Editing a nanobody against an Aha1-like protein from Hyphomicrobiales

The target was an Activator of Hsp90 ATPase homologue 1/2-like C-terminal domain-containing protein from Hyphomicrobiales, possibly just one domain of it. The site spanned strands, helices and loops, and mixed aromatic residues and methionines with many acidic side chains.

Target sequence: MTRTLNAPRALVWKAWTEPEHIVRWWGPRNYTTKIIKQDVRVGGEWRYQQETPEGDAYVFIGKFLEVVEPEKLVNTFGVEGMFEDKTLVETHTFEERDGKTFYRSISRFDTIEERDGMVASGMEGGARESMDKLEELLADLQQA

Starting binder, a 112-residue nanobody (VHH): EVQLVESGGGLVQAGGSLRLSCVASGILRKHGMLAWYRQPPGNERDWVATILGQYLFYADSVKGRFTVSRDNAKNTLYLQMNSLEPEDTATYYCWDRNRNIWGQGTLVTVSS

All structures and binding outcomes here came from a predictive model, and none was measured. Residues are numbered sequentially along each chain, not by an antibody scheme. Each trial edited the current lead, initially the starting design, and was compared with it.

Trial 1 combined Met33Val in CDR1 with Phe57Val in CDR2 and ranked worse. Both edits shortened hydrophobic side chains, but neither the start nor the variant could be placed reliably on the target, so no contact explained the drop.

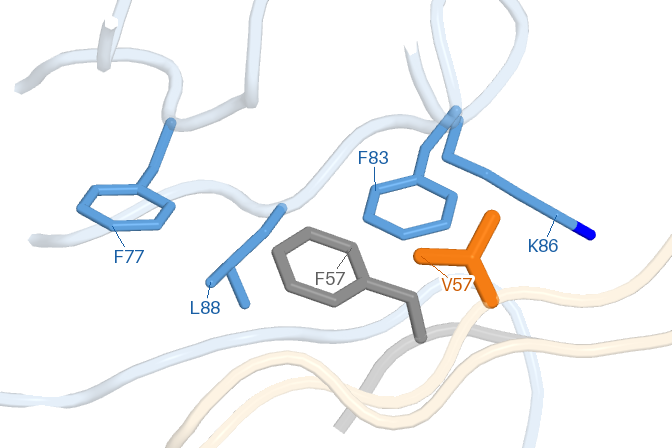
Phe57Val is shown with target Phe77, Phe83, Lys86 and Leu88, with the old side chain gray, the new one orange and the target's residues blue. Throughout, dashed lines are the polar contacts of just the one model drawn; the discussion ignores those that don't recur across predictions.

Trial 2, Tyr55Met in CDR2, left predicted affinity about the same. The binding mode stayed uncertain with either the ring or the flexible chain, and the edit was not kept.

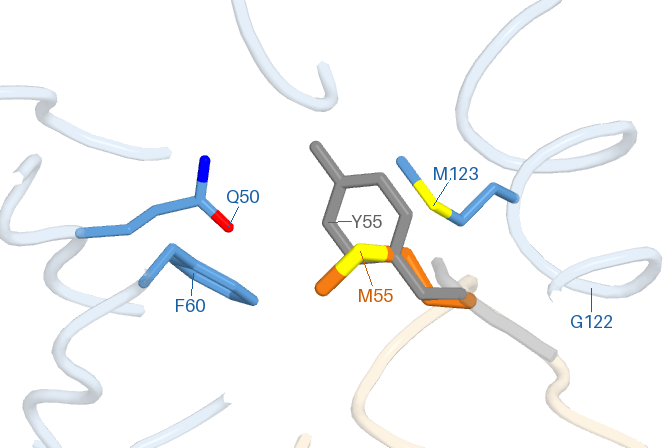
Tyr55Met is shown with target Gln50, Phe60, Gly122 and Met123, with the old binder laid onto the new pose.

In trial 3, His31Asp in CDR1 and Gln54Gly in CDR2 were together predicted to be damaging. Added negative charge may have suited the acidic site poorly, though without a dependable pose this was only a guess.

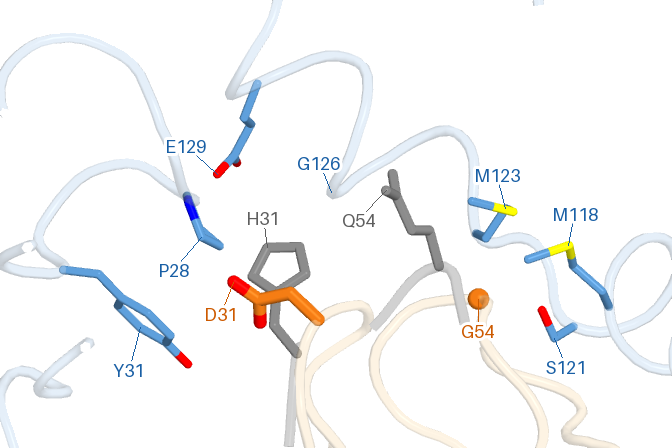
His31Asp and Gln54Gly appear with target Pro28, Tyr31, Met118, Met123 and Glu129.

Trial 4, Phe57His, ranked worse. The new ring was smaller and more polar, but the complex remained too uncertain to interpret. The starting design was still the current lead.

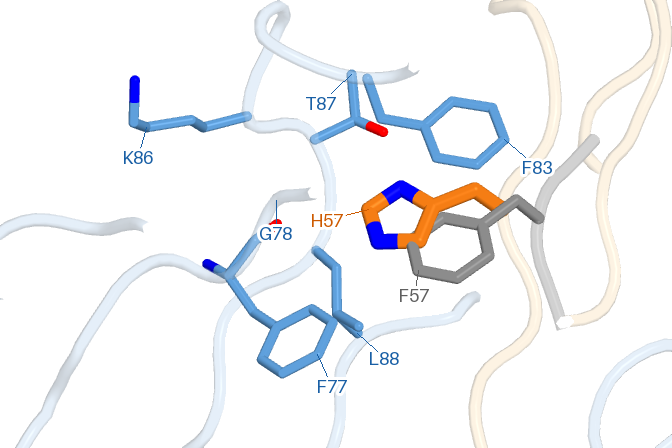
Phe57His appears with target Phe77, Phe83, Lys86 and Leu88.

Trial 5, Gly53Met in CDR2, ranked far better and became the current lead. The binder now had a credible pose, with Met53 lying against target Pro28, Tyr31 and Phe60. Glycine had offered no side chain, whereas methionine's flexible, nonpolar chain can mould itself to such rings, so it probably gave the loop a hydrophobic anchor.

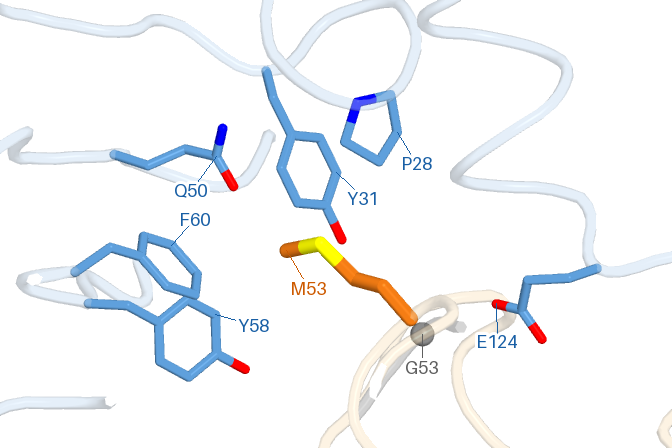
Gly53Met is drawn with target Pro28, Tyr31, Tyr58 and Phe60.

Trial 6 repeated His31Asp and Gln54Gly on this background, and predicted affinity decreased sharply. Binder His31 had touched target Pro28 and Gly125 and hydrogen-bonded to Glu129. Asp31 instead met target Tyr31 and Thr52, hydrogen-bonding to the latter. Binder Gln54 had rested on target Ala127, while Gly54 only grazed Ser121. The salt bridge from binder Lys30 to target Glu129 also vanished, as did the contact of binder Phe57 with target Leu88. Repulsion between the new aspartate and target Glu129 was a plausible cause, but the edits were not separated.

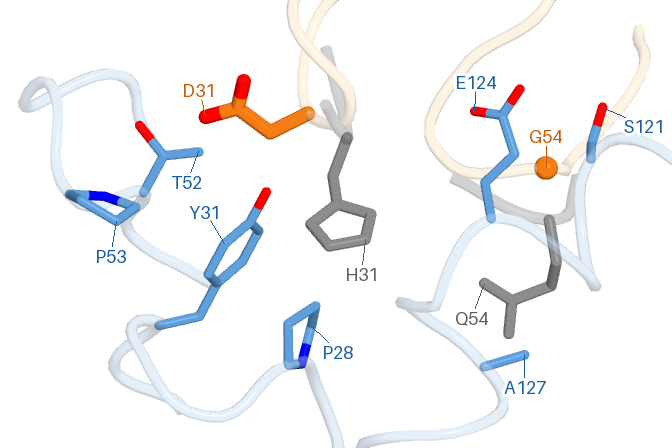
His31Asp and Gln54Gly are drawn with target Pro28, Tyr31, Thr52, Ser121 and Ala127.

Trial 7, Tyr58Lys in CDR2, was predicted to be tolerated, with no clear gain, and was not kept. The tyrosine had leaned on target Glu114, and the lysine formed salt bridges with Asp110 and Glu114. The backbone of binder Gly64 gained a hydrogen bond to target Asp110, and binder Arg70 reached target Met123. The new charge pairs may have only repaid the cost of shedding water and losing the ring.

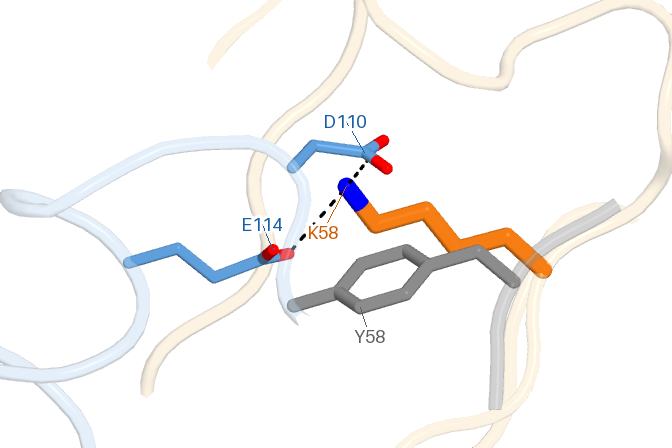
Tyr58Lys is shown beside target Asp110 and Glu114.

With Met33Trp in trial 8, predicted affinity increased, and the variant became the current lead. Met33 had contacted target Tyr58, Met82 and Phe83, while Trp33 covered target Tyr58, Val79, Gly81 and Met82. Binder Thr50 shifted from target Phe83 to Met82, and binder Leu52 and Phe57 gained target Val79 and Met82, respectively. The broad indole seemed to seat this target loop better, outweighing the lost hydrogen bond between binder His31 and target Glu129.

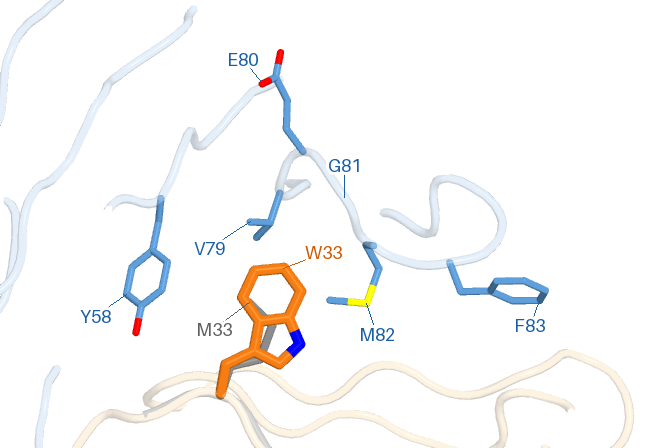
Met33Trp is shown with target Tyr58, Val79, Gly81, Met82 and Phe83.

Trial 9 returned to Tyr58Lys and ranked about the same, leaving the current lead unchanged. Salt bridges to target Asp110 and Glu114 again replaced the ring's contact with Glu114. Binder Leu56 and Thr67 gained target Glu114, and binder Arg70 gained target Met123. Losses perhaps cancelled these gains, since binder Met53 left target Tyr31 and binder Lys63 gave up its salt bridge to target Asp110.

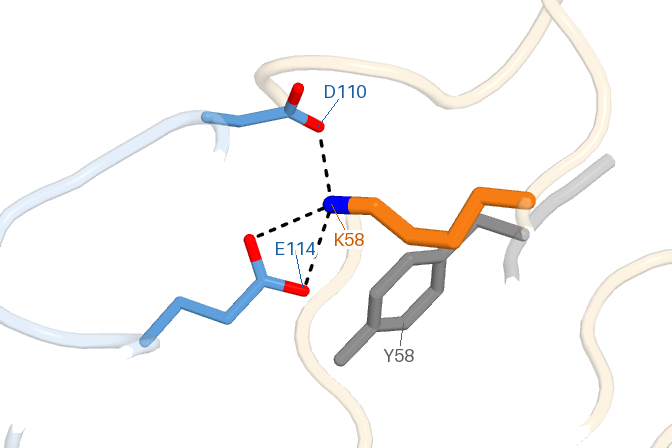
Tyr58Lys appears with target Asp110 and Glu114.

Trial 10 paired His31Tyr with Tyr55Lys and was predicted to be advantageous, so both were carried forward. Binder Tyr31 kept the histidine's contacts with target Pro28, Tyr31 and Gly125, added Gly126, and hydrogen-bonded to the Gly126 backbone and to Glu129. Binder Lys55 lay along target Phe77 and Leu88, as the tyrosine had, and added a salt bridge to Glu90. Lysine's hydrocarbon stem and charged tip suit a greasy patch bordered by an acid, but either edit could have driven the gain. It came despite some lost packing by binder Leu52, Met53 and Phe57, and despite binder Lys63 approaching the like-charged target Lys86.

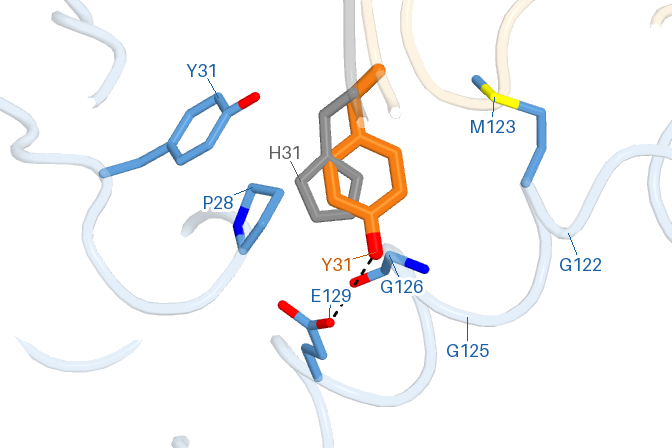
His31Tyr appears with target Pro28, Tyr31, Gly125, Gly126 and Glu129.

Trial 11, Arg29Lys in CDR1 with Tyr58Leu, ranked worse. Lys29 preserved the salt bridge to target Asp56 but lost arginine's packing against Glu54 and Asp56. Leu58 still touched target Glu114 and gained a backbone hydrogen bond to Lys86, while binder Thr67 gained one to the backbone of target Glu113. Losing arginine's broad, flat end may have mattered more, though the leucine could not be excluded.

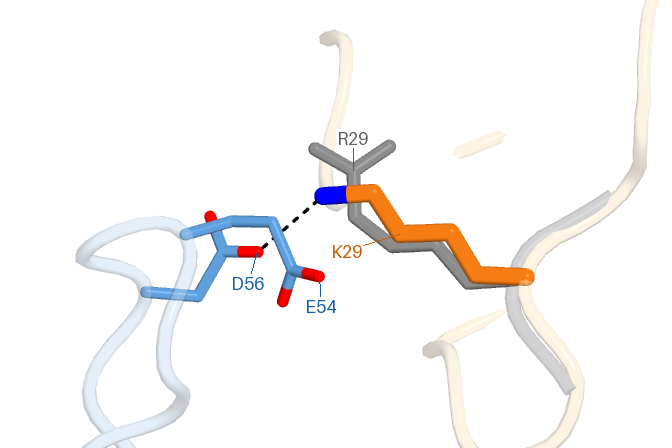
Arg29Lys is drawn beside target Glu54 and Asp56.

Trial 12 introduced Lys30Ile and Phe57Leu, and predicted affinity decreased greatly. Binder Lys30 had formed a salt bridge with target Glu129, and binder Phe57 had nestled among target Phe77, Met82, Lys86 and Leu88. The variant could no longer be placed reliably, perhaps through loss of the charge, the ring or both.

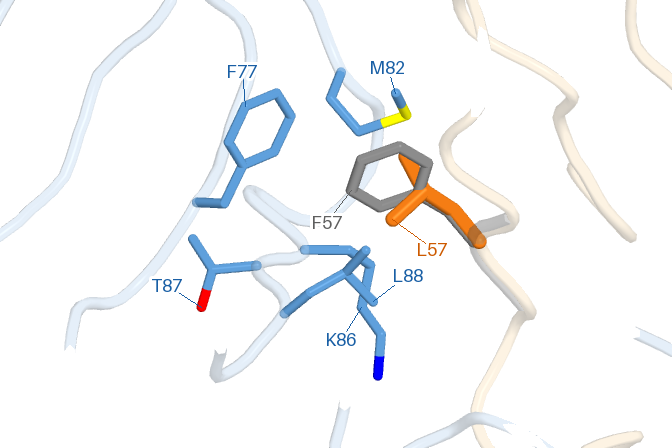
Phe57Leu is shown with target Phe77, Met82, Lys86 and Leu88, with the variant laid onto the earlier design's pose.

Trial 13, Leu52Arg with Tyr58Gly, was predicted to be severely damaging and left no trustworthy pose. Binder Leu52 had sat against target Tyr58 and Val79, and the binder's own Tyr58 against target Glu114. Arginine probably brought charge into a nonpolar spot, while glycine removed a ring and may have loosened the backbone.

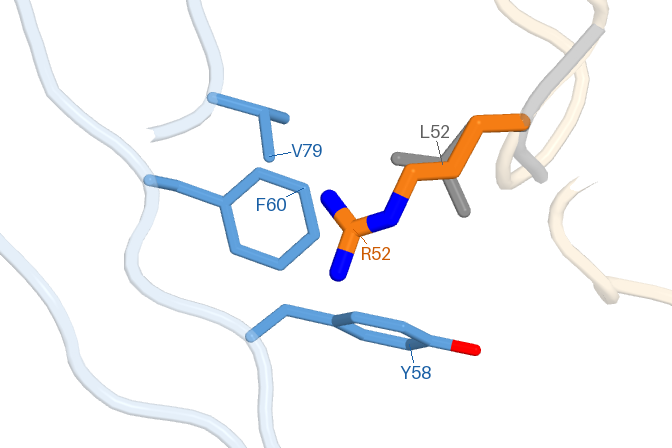
Leu52Arg is shown with target Tyr58, Phe60 and Val79, with the variant superposed on the earlier design's pose.

Trial 14, Leu52Thr with Tyr58Phe, ranked far worse, and the binding mode again became uncertain. Threonine is shorter and more polar than leucine and may have failed to cover target Tyr58 and Val79. The other edit removed only a hydroxyl from the ring beside target Glu114.

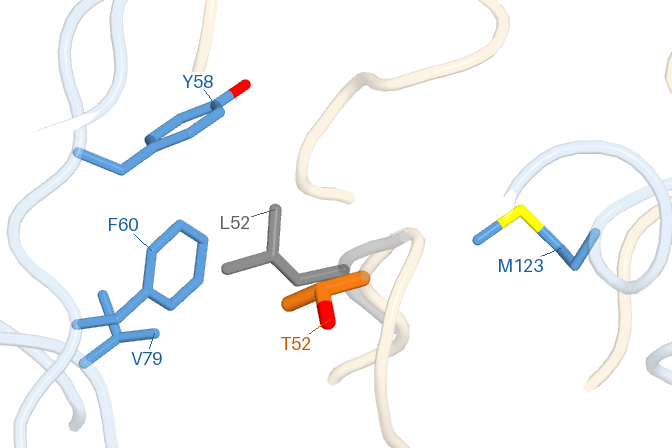
Leu52Thr appears with target Tyr58, Phe60, Val79 and Met123, with the variant overlaid on the earlier design's pose.

In trial 15, Leu56Ile and Tyr58Phe left predicted affinity essentially unchanged and were not kept. Ile56 met target Met118 and Phe58 met target Glu114, like their predecessors. Binder Phe57 regained target Thr87, and binder Lys63 moved clear of target Lys86, without evident benefit. Tolerance of Phe58 here suggested that Leu52Thr had done the damage in trial 14.

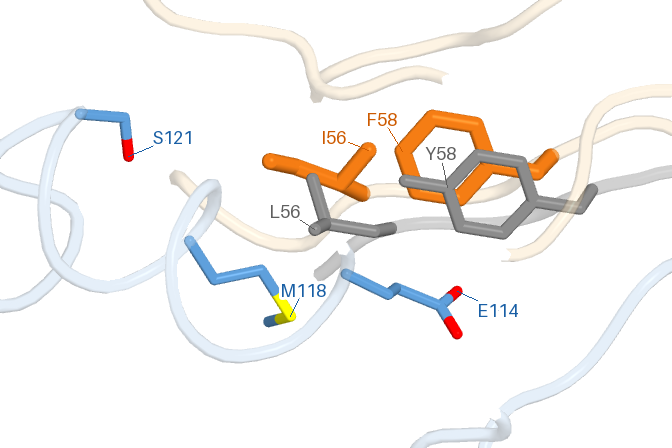
Leu56Ile and Tyr58Phe are drawn with target Glu114, Met118 and Ser121.

Trial 16 combined Gln54Gly with Tyr58Lys, ranked better and became the current lead. Gly54 gave up glutamine's contact with target Ala127 and only brushed Met118 and Met123, while Lys58 replaced packing against target Glu114 with salt bridges to Asp110 and Glu114. Binder Ile51 gained target Met118, binder Phe57 gained target Thr87, and the binder's Gly64 backbone hydrogen-bonded to target Asp110. Binder Tyr31 lost target Tyr31, and binder Lys63 drew away from target Lys86.

Glycine may have let CDR2 settle closer, since Tyr58Lys alone had been neutral earlier, but neither edit was isolated on this background. The result also made His31Asp the likelier culprit in trials 3 and 6.

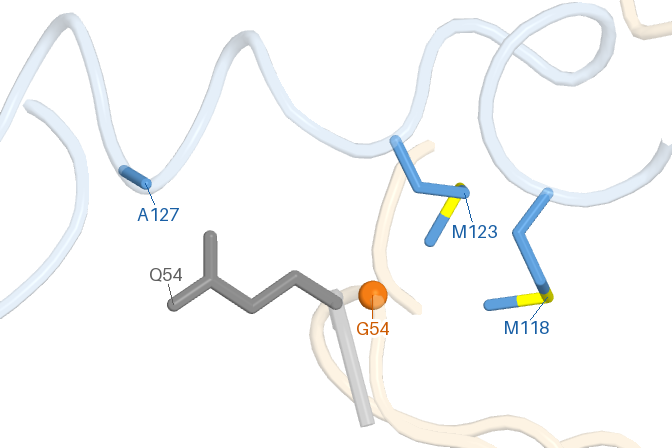
Gln54Gly is drawn with target Met118, Met123 and Ala127.

This design was the best overall and ranked far better than the start, with a confidently predicted interface. It carried His31Tyr, Met33Trp, Gly53Met, Gln54Gly, Tyr55Lys and Tyr58Lys.

Final sequence: EVQLVESGGGLVQAGGSLRLSCVASGILRKYGWLAWYRQPPGNERDWVATILMGKLFKADSVKGRFTVSRDNAKNTLYLQMNSLEPEDTATYYCWDRNRNIWGQGTLVTVSS

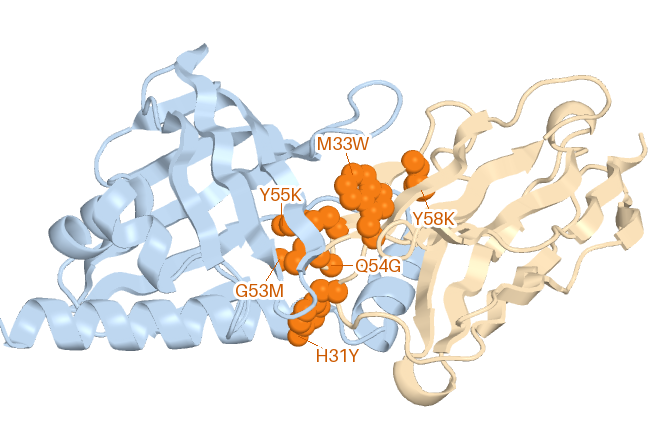
The whole final complex is shown with the target pale blue, the binder pale orange and the side chains that differ from the start as orange spheres.

The predictions favored a hydrophobic centre built mainly from CDR2 and CDR1. The clearest gains came from methionine at binder position 53, against target Pro28 and Phe60, and tryptophan at 33, against target Tyr58 and the Val79 to Met82 stretch. Keeping binder Leu52 and Phe57 also appeared important.

Around that centre, they favored partners for the target's acids: binder Arg29 for Asp56, binder Tyr31 for Glu129, binder Lys55 for Glu90 and, when accompanied by Gly54, binder Lys58 for Asp110 and Glu114. Extra salt bridges alone did not ensure a better rank. The predictions disfavored histidine at binder position 57 and, on the weaker evidence of paired edits, aspartate at 31, polar or charged residues at 52, smaller aliphatic residues at 57, and replacement of Arg29 or Lys30.